# Refining a minibinder against a bacterial adhesin head domain

A phenylalanine on a short helix, flanked by acidic residues and close to a strand rich in isoleucine, marks the site studied here. It belongs to a putative auto-transporter adhesin head GIN domain-containing protein from bacteria, and the binder is a 63-residue miniprotein. Every structure described, and every gain, loss or tie in binding, is a computed estimate rather than a measurement.

Target: MELVSDTTNKIEIVCGEKLFEDIEIAIKDGILSLDHHLTAKWSRNYSKIILRLHSKPFERINIRKPAKVFNSDVYKGNSFSLIDWGKFSEVDLTLNVEYCLIAMSSDNFGQFKIKGKAVSANLWGWGSANVRADSLITENCEVLHRGMGDVYVKAQNHLKVDMQFTGNIFYSGNPSEITIVQRLGTGNIYKLN

Starting binder: MEYILSFDGKEFTWTLPDDASFEERREVRKKMLEITRKAGVKEFNVTVRNENGEVLYMPRTIR

The predicted pose of the binder on its target:
């Protein structure tokens, strides 16, 4: 059902024939960008682009159309960034990095599940996106919450939050410091067990 | 950029300049679909190589 991968630095992309003709893949300077040029503009639902990441360390992944993104093995590297402009993307990643950034467009309705560990993490909560990073063990975590979805994080040392709309932040861990940069709107910060 | 289609021990390769247009790249992918359809292959491997890495596709045949 899936392409056979070897132990080298590969990604797997699965899509239907129609998307296959129109898919756009660019890899430049450690940045992977995934897009397509679907000609049937009225098509509301079609096979998503499925992106499986192997152990190849891309520093940044740009998702410009709805995709399901996951990794087969723990992604290990110095830094990792994912930026999603695809409104309905599903992201499920396990990381072991020094720094990560998970960001999304303001019109996003995606689901972002991030697991593993990071020394520092920057996690956005924009649009109606839901971010489940409570299984990502961080030392320092910064959250930019401009949306209405839920953001779950785990911070062991410092939690820094910037809240600008109605969505809530739920945190676990026992951070020694919590910094609230600003709090606009009605969203709250809750400690979990 | 190299586009490599492989199945059943066969391999087909196309080479395009790095600045090839979307239409030129799309034509290669259409040829891959024609070849696999004629061969009756339901699943196949596609490798796209550039100077910094490999990208693999495996489209499902849905007809």
């Amino acid at each position: 059902m899936e392409l056979v991968s070897d132990t080298t630095n590969k990604i797997e992309i699965v899509c239907g024939e129609k998307l296959f003709e129109d898919i756009e893949i660019a890899i430049k300077d450690g940045i992977l960008s995934l897009d397509h040029h679907l000609t049937a503009k009225w098509s509301r639902n079609y096979s998503k682009i499925i992106l499986r990441l192997h152990s190849k360390p891309f520093e940044r992944i740009n998702i410009r159309k709805p995709a399901k993104v996951f990794n087969s093995d723990v992604y290990k590297g110095n830094s990792f960034s994912l930026i999603d402009w695809g409104k309905f993307s599903e992201v499920d990643l396990t990381l072991n990095v020094e720094y990560c950034l998970i960001a999304m467009s303001s019109d996003n309705f995606g689901q972002f599940k991030i697991k593993g560990k990071a020394v520092s993490a920057n996690l956005w909560g924009w649009g109606s996106a839901n971010v489940r990073a409570d299984s990502l063990i961080t030392e320092n975590c910064e959250v930019l919450h401009r949306g209405m979805g839920d953001v779950y994080v785990k911070a062991q040392n410092h939690l820094k939050v910037d809240m600008q709309f109605t969505g809530n932040i739920f945190y676990s861990g026992n951070p020694s410091e919590i910094t609230i940069v600003q709090r606009l709107g009605t969203g709250n910060i809750y400690k979990l067990n | 950029m190299e586009y490599i289609l492989s199945f059943d021990g066969k391999e087909f390769t196309w080479t395009l300049p790095d600045d090839a247009s979307f239409e030129e790249r799309r034509e290669v992918r259409k040829k891959m679909l024609e070849i696999t359809r004629k061969a009756g292959v339901k699943e196949f491997n596609v490798t796209v190589r550039n100077e910094n890495g490999e990208v693999l596709y495996m489209p499902r045949t849905i007809r």

That phenylalanine is target F20. In the starting model, the binder's first helix lies against it and the acidic target residues E17, E21, D22 and E24, while the binder's fourth strand runs past target I13 and C15. All mutations are in the binder, and each mutant is built from the best design so far and compared with it.

## K30F, L33I and E54D

Once K30F, L33I and E54D are made, the predicted interaction with the target is undermined. In the starting helix, K30 rests against target E21 and L33 against E17, F20 and E21, while E54 sits in a loop without a lasting contact. The mutant yields no reliable binding arrangement, and no single mutation can be blamed.

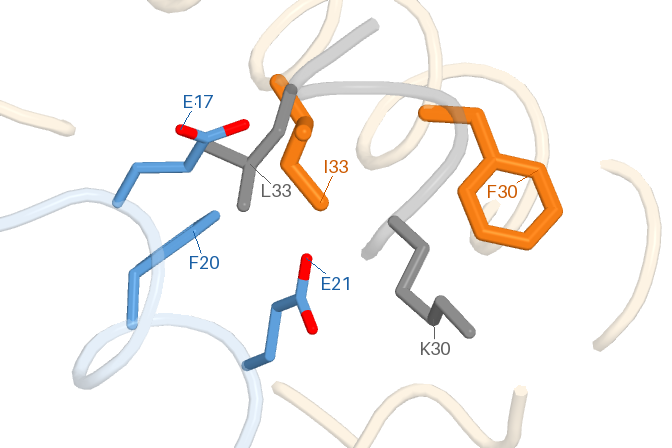
L33I and K30F near target E17, F20 and E21, with old side chains gray, new ones orange and target residues blue. Throughout, dashed lines are the polar contacts of just the one model drawn; the text goes by what most predictions agree on, which may be fewer bonds.

## F22R, M32F and L56I

The complex bearing F22R, M32F and L56I is predicted to be looser. Binder helix residues F22 and M32 originally lean on target D22 and H37, and on F20, respectively; L56, in the fourth strand, only grazes target I11. The mutant's placement is uncertain, leaving the cause unresolved.

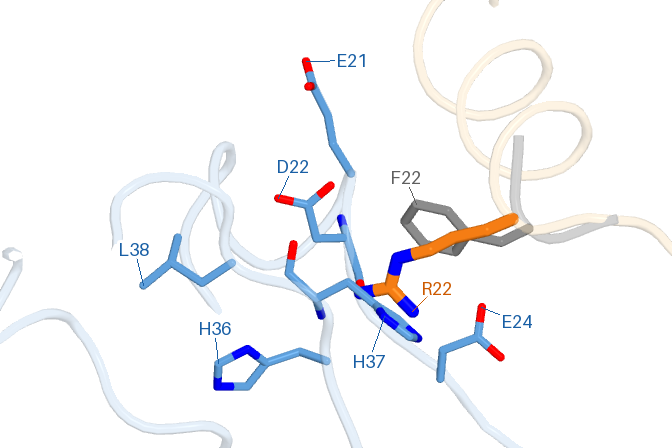
F22R, with the mutant laid onto the earlier design's pose, near target E21, D22, E24, H36, H37 and L38.

## T61R

The computed effect of T61R on binding is detrimental. T61, in the fourth strand, just brushes target E17. Arginine might seem a natural partner for that glutamate, but no dependable complex emerges. Its long, charged side chain may fit poorly here.

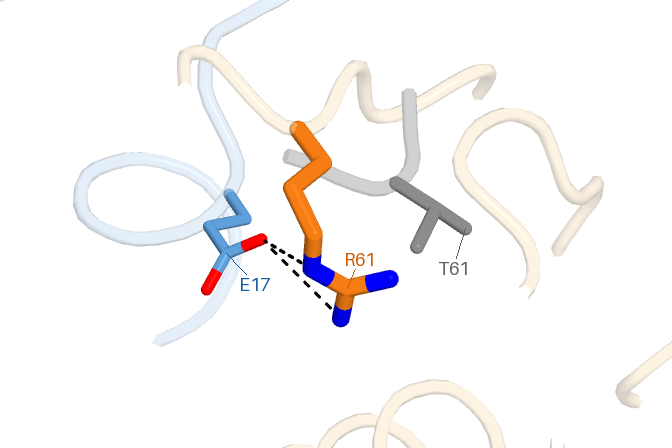
T61R beside target E17.

## K30D

Against the best design so far, K30D is predicted to make a poorer binder. Lysine lies against target E21, whereas the aspartate mutant has no well-defined placement. Shortening the side chain and adding negative charge beside a glutamate are both plausible costs.

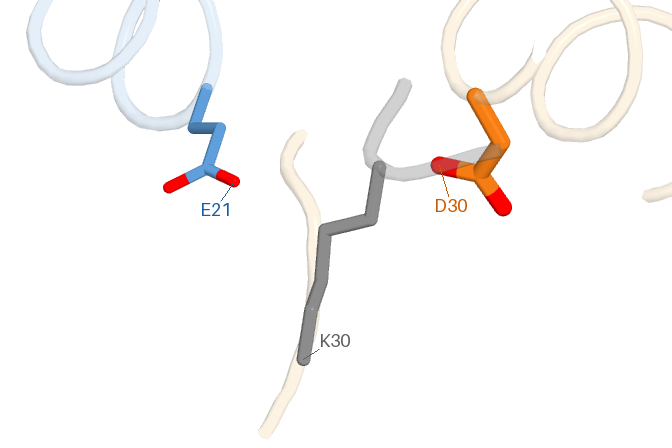
K30D beside target E21.

## T61V

With T61V, the modelled interaction is strengthened. Valine replaces threonine's hydroxyl with a methyl group, and a glancing contact with target E17 becomes packing against E17 and F20. Neighboring binder I62 also gains a backbone hydrogen bond to target C15. Taken with T61R, this suggests that the position suits a compact, nonpolar side chain. T61V is carried forward.

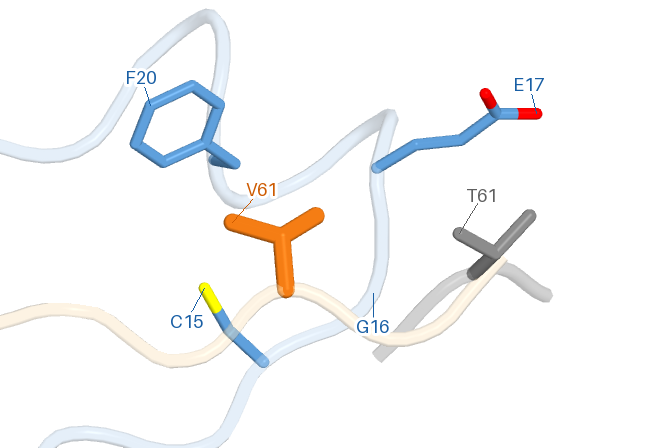
T61V, with the old binder laid onto the new pose, near target C15, G16, E17 and F20.

## R25I and P59F

The complex with R25I and P59F is predicted to be tighter. Helix residue 25 gives up its salt bridge to target E24 and gains nothing lasting. In the strand, proline reaches only target F20, while phenylalanine spans I13, F20 and I23.

Nearby, binder F22 picks up target I23, binder Y57 gains I27 but loses I13, and binder R29 loses its packing on I23 and its hydrogen bond to the E21 backbone. Broader hydrophobic coverage could explain the gain, though the mutations arrive together. Both are kept.

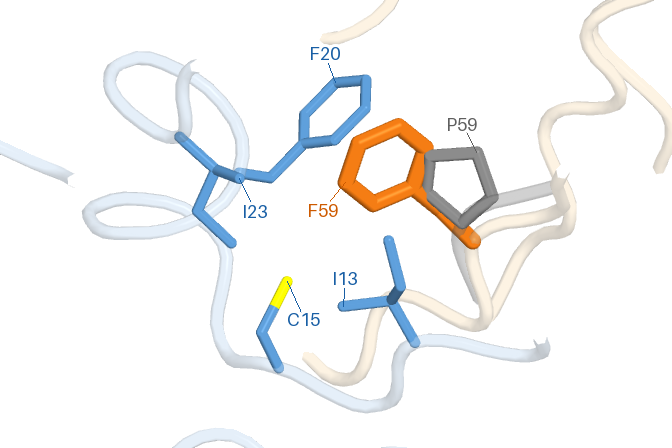
P59F among target I13, C15, F20 and I23.

## R29E and Y57R

The predicted effect of R29E with Y57R is severely detrimental, and the mutant cannot be placed reliably. Helix residue R29 hydrogen-bonds to the backbone of target F20 and I23 and lies against F20 and E21. Strand residue Y57 covers target I11, I25 and I27. Glutamate cannot donate arginine's hydrogen bonds, and arginine brings charge to a greasy patch, so either could be responsible.

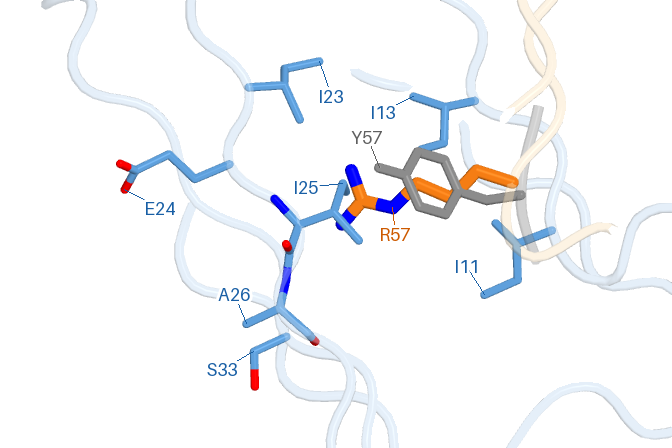
Y57R, with the mutant laid onto the earlier design's pose, near target I11, I13, I23, E24, I25, A26 and S33.

## I62L

I62L is predicted to leave the binder about as good as before. Leucine retains this strand position's backbone hydrogen bond to target C15 and adds packing against V14. The extra contact brings no clear benefit, and isoleucine stays.

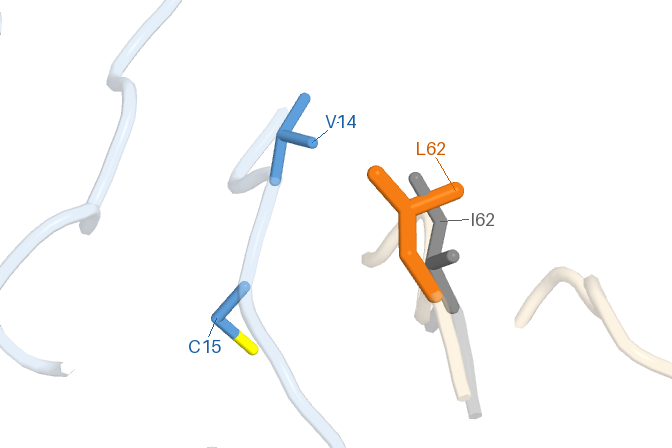
I62L beside target V14 and C15.

## L56F

Once L56F is made, the computed interaction is essentially preserved. Leucine rests on target I27, while the larger ring only skims I11 and I27. This contact seems to matter little, and leucine is retained.

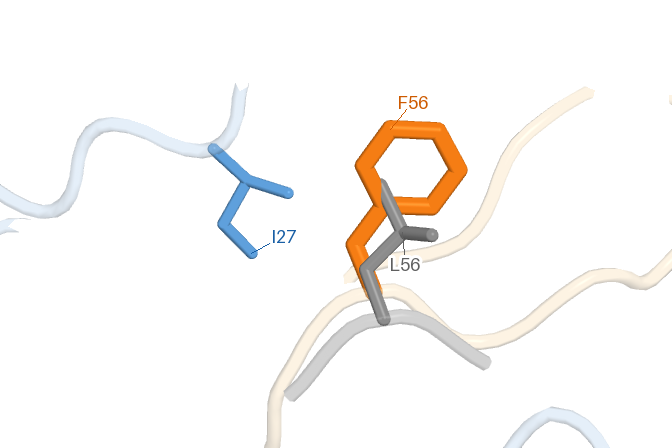
L56F beside target I27.

## F59Q

The F59Q complex is predicted to be looser. Glutamine keeps target F20 and reaches I25, but loses I13 and I23. Binder L33 and L56 also slip off target E17 and I27, respectively. A polar amide is probably a poor match for this hydrophobic surface.

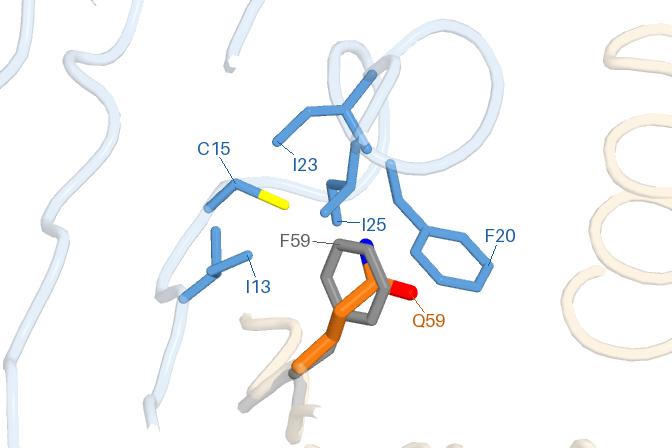
F59Q among target I13, C15, F20, I23 and I25.

## R60K

The modelled effect of R60K is roughly neutral. Lysine loses arginine's packing on target V14 but keeps the backbone hydrogen bonds to I13 and C15. Binder Y57 regains target I13 as binder L56 leaves I27. Strand pairing, which both residues support, may be what counts most here. R60 remains.

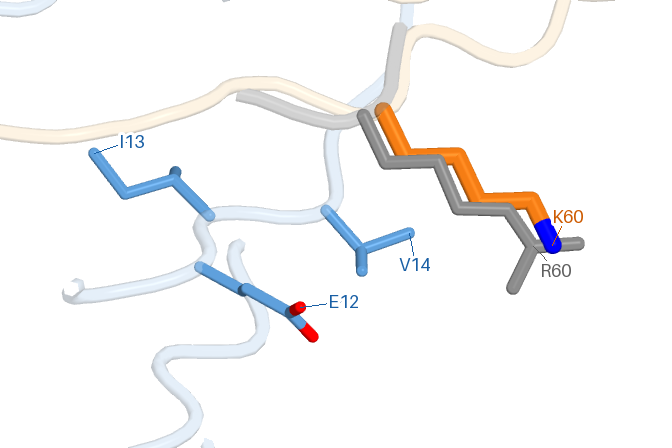
R60K beside target E12, I13 and V14.

## R26L

R26L is predicted to make a poorer binder. Leucine still touches target E21 but cannot form arginine's salt bridges to E21 and D22. Along the binder helix, R29 and K30 lose their packing on target E21, and L33 on E17. The charge pairing likely helps seat the helix.

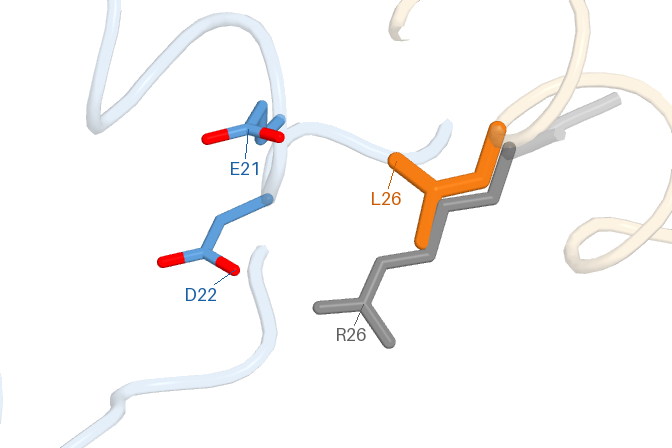
R26L beside target E21 and D22.

## I62H

With I62H, the predicted interaction holds about steady. Histidine keeps the backbone hydrogen bond to target C15 and adds one to E17. Like I62L, this suggests that the position works mainly through its backbone. The mutation is not adopted.

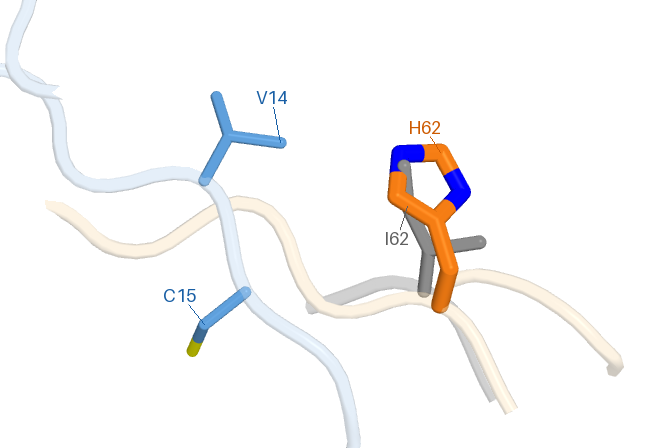
I62H beside target V14 and C15.

## F59L

The F59L complex is predicted to be about as tight as the best design so far. Leucine holds target I13 and F20, trading I23 for I25. Binder R29 regains target I23, K30 forms a salt bridge to E21, and I62 adds a backbone bond to E17, while L56 loses I27. Compared with glutamine, leucine suggests that hydrophobic bulk matters more than aromaticity. F59 stays.

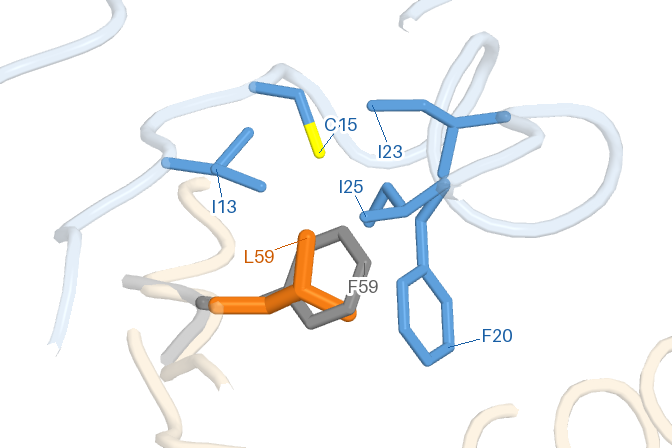
F59L among target I13, C15, F20, I23 and I25.

## M58T

The computed effect of M58T is favorable. Threonine preserves methionine's packing on target N9 and its backbone bonds to I11 and I13, and adds a hydrogen bond to N9. That bond may help, as may the preference of β-branched residues for strands. M58T is carried forward.

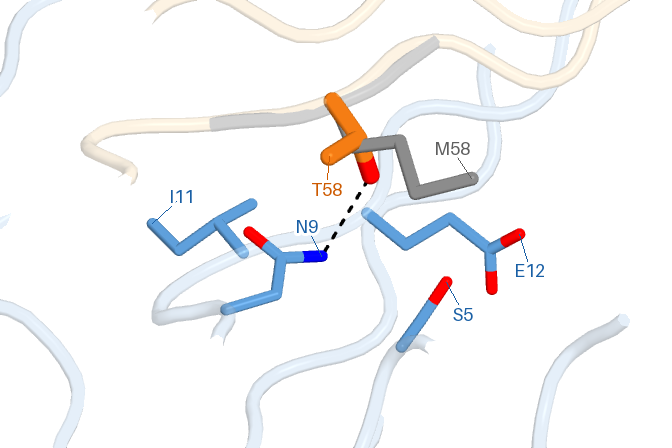
M58T near target S5, N9, I11 and E12.

## F7Y

F7Y is predicted to leave a poorer binder. Neither residue at this position in the first strand has a lasting target contact, so the interface does not explain the loss. The added hydroxyl might disturb the binder's own fold.

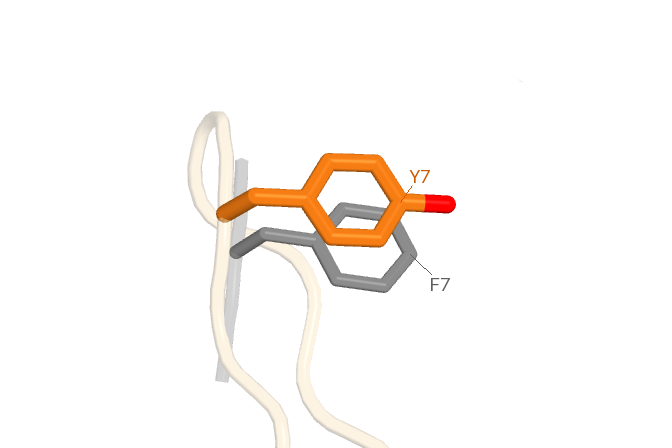
F7Y, with no target residue close enough to be drawn.

## F12Y, M32Q and N52K

Once F12Y, M32Q and N52K are made, the predicted interaction is strengthened. Position 12, in the second strand, and position 52, in a loop, have no persistent target contact before or after. Helix position 32 goes from packing against target F20 to grazing it. Meanwhile, binder R60 gains a salt bridge to target E12 and packing against V14. The benefit may be indirect and cannot be assigned to one mutation. All three are kept.

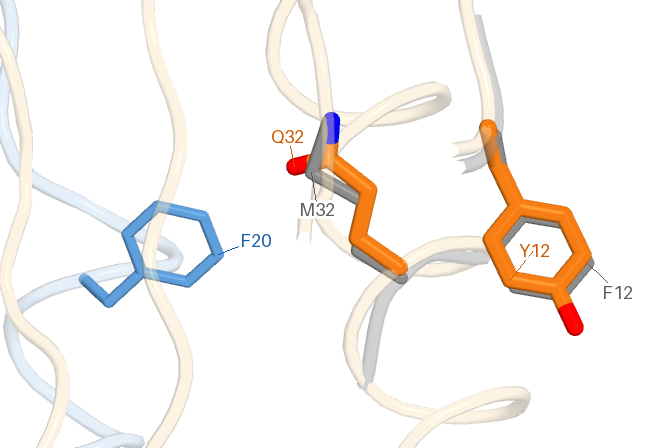
M32Q and F12Y, shown with target F20.

## The resulting design

The best design overall carries F12Y, R25I, M32Q, N52K, M58T, P59F and T61V. It is predicted to bind far better than the starting binder, with a confidently modelled interface.

Final binder: MEYILSFDGKEYTWTLPDDASFEEIREVRKKQLEITRKAGVKEFNVTVRNEKGEVLYTFRVIR

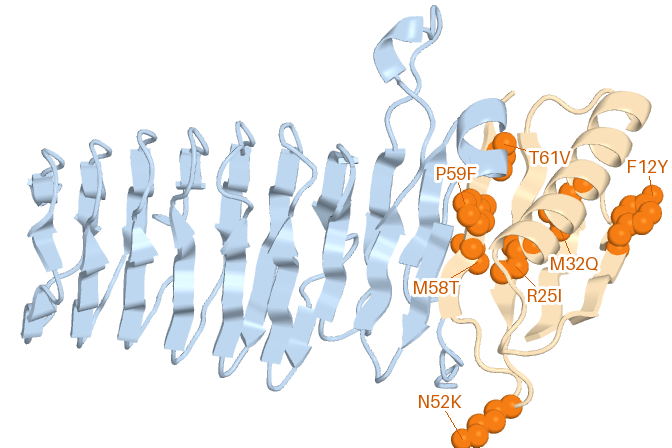
The whole final complex, with the target pale blue, the binder pale orange and side chains that differ from the start as orange spheres.

## What this target wants

The predictions favor a binder that pairs a strand with the target and surrounds target F20 with nonpolar contacts. Binder positions 58, 60 and 62 bond to the backbone of target I11, I13 and C15. Threonine is preferred over methionine at 58, although its hydrogen bond to target N9 does not persist in the final model, while 60 and 62 tolerate the substitutions tried. Between them, the models favor phenylalanine or leucine at 59 and valine at 61. Binder L33, F44 and V46 complete the enclosure of target F20, and binder Y57 covers the neighboring isoleucines.

Around the acidic rim, the predictions favor positive side chains: binder R26 pairs with target E21 and D22, K30 lies against E21, R37 and R63 pair with E17, and R29 bonds to the target backbone. They disfavor acid at 30, loss of charge at 26, glutamine at 59, arginine at 61 and, especially, R29E combined with Y57R. Even away from the interface, a change as small as F7Y can carry a predicted cost.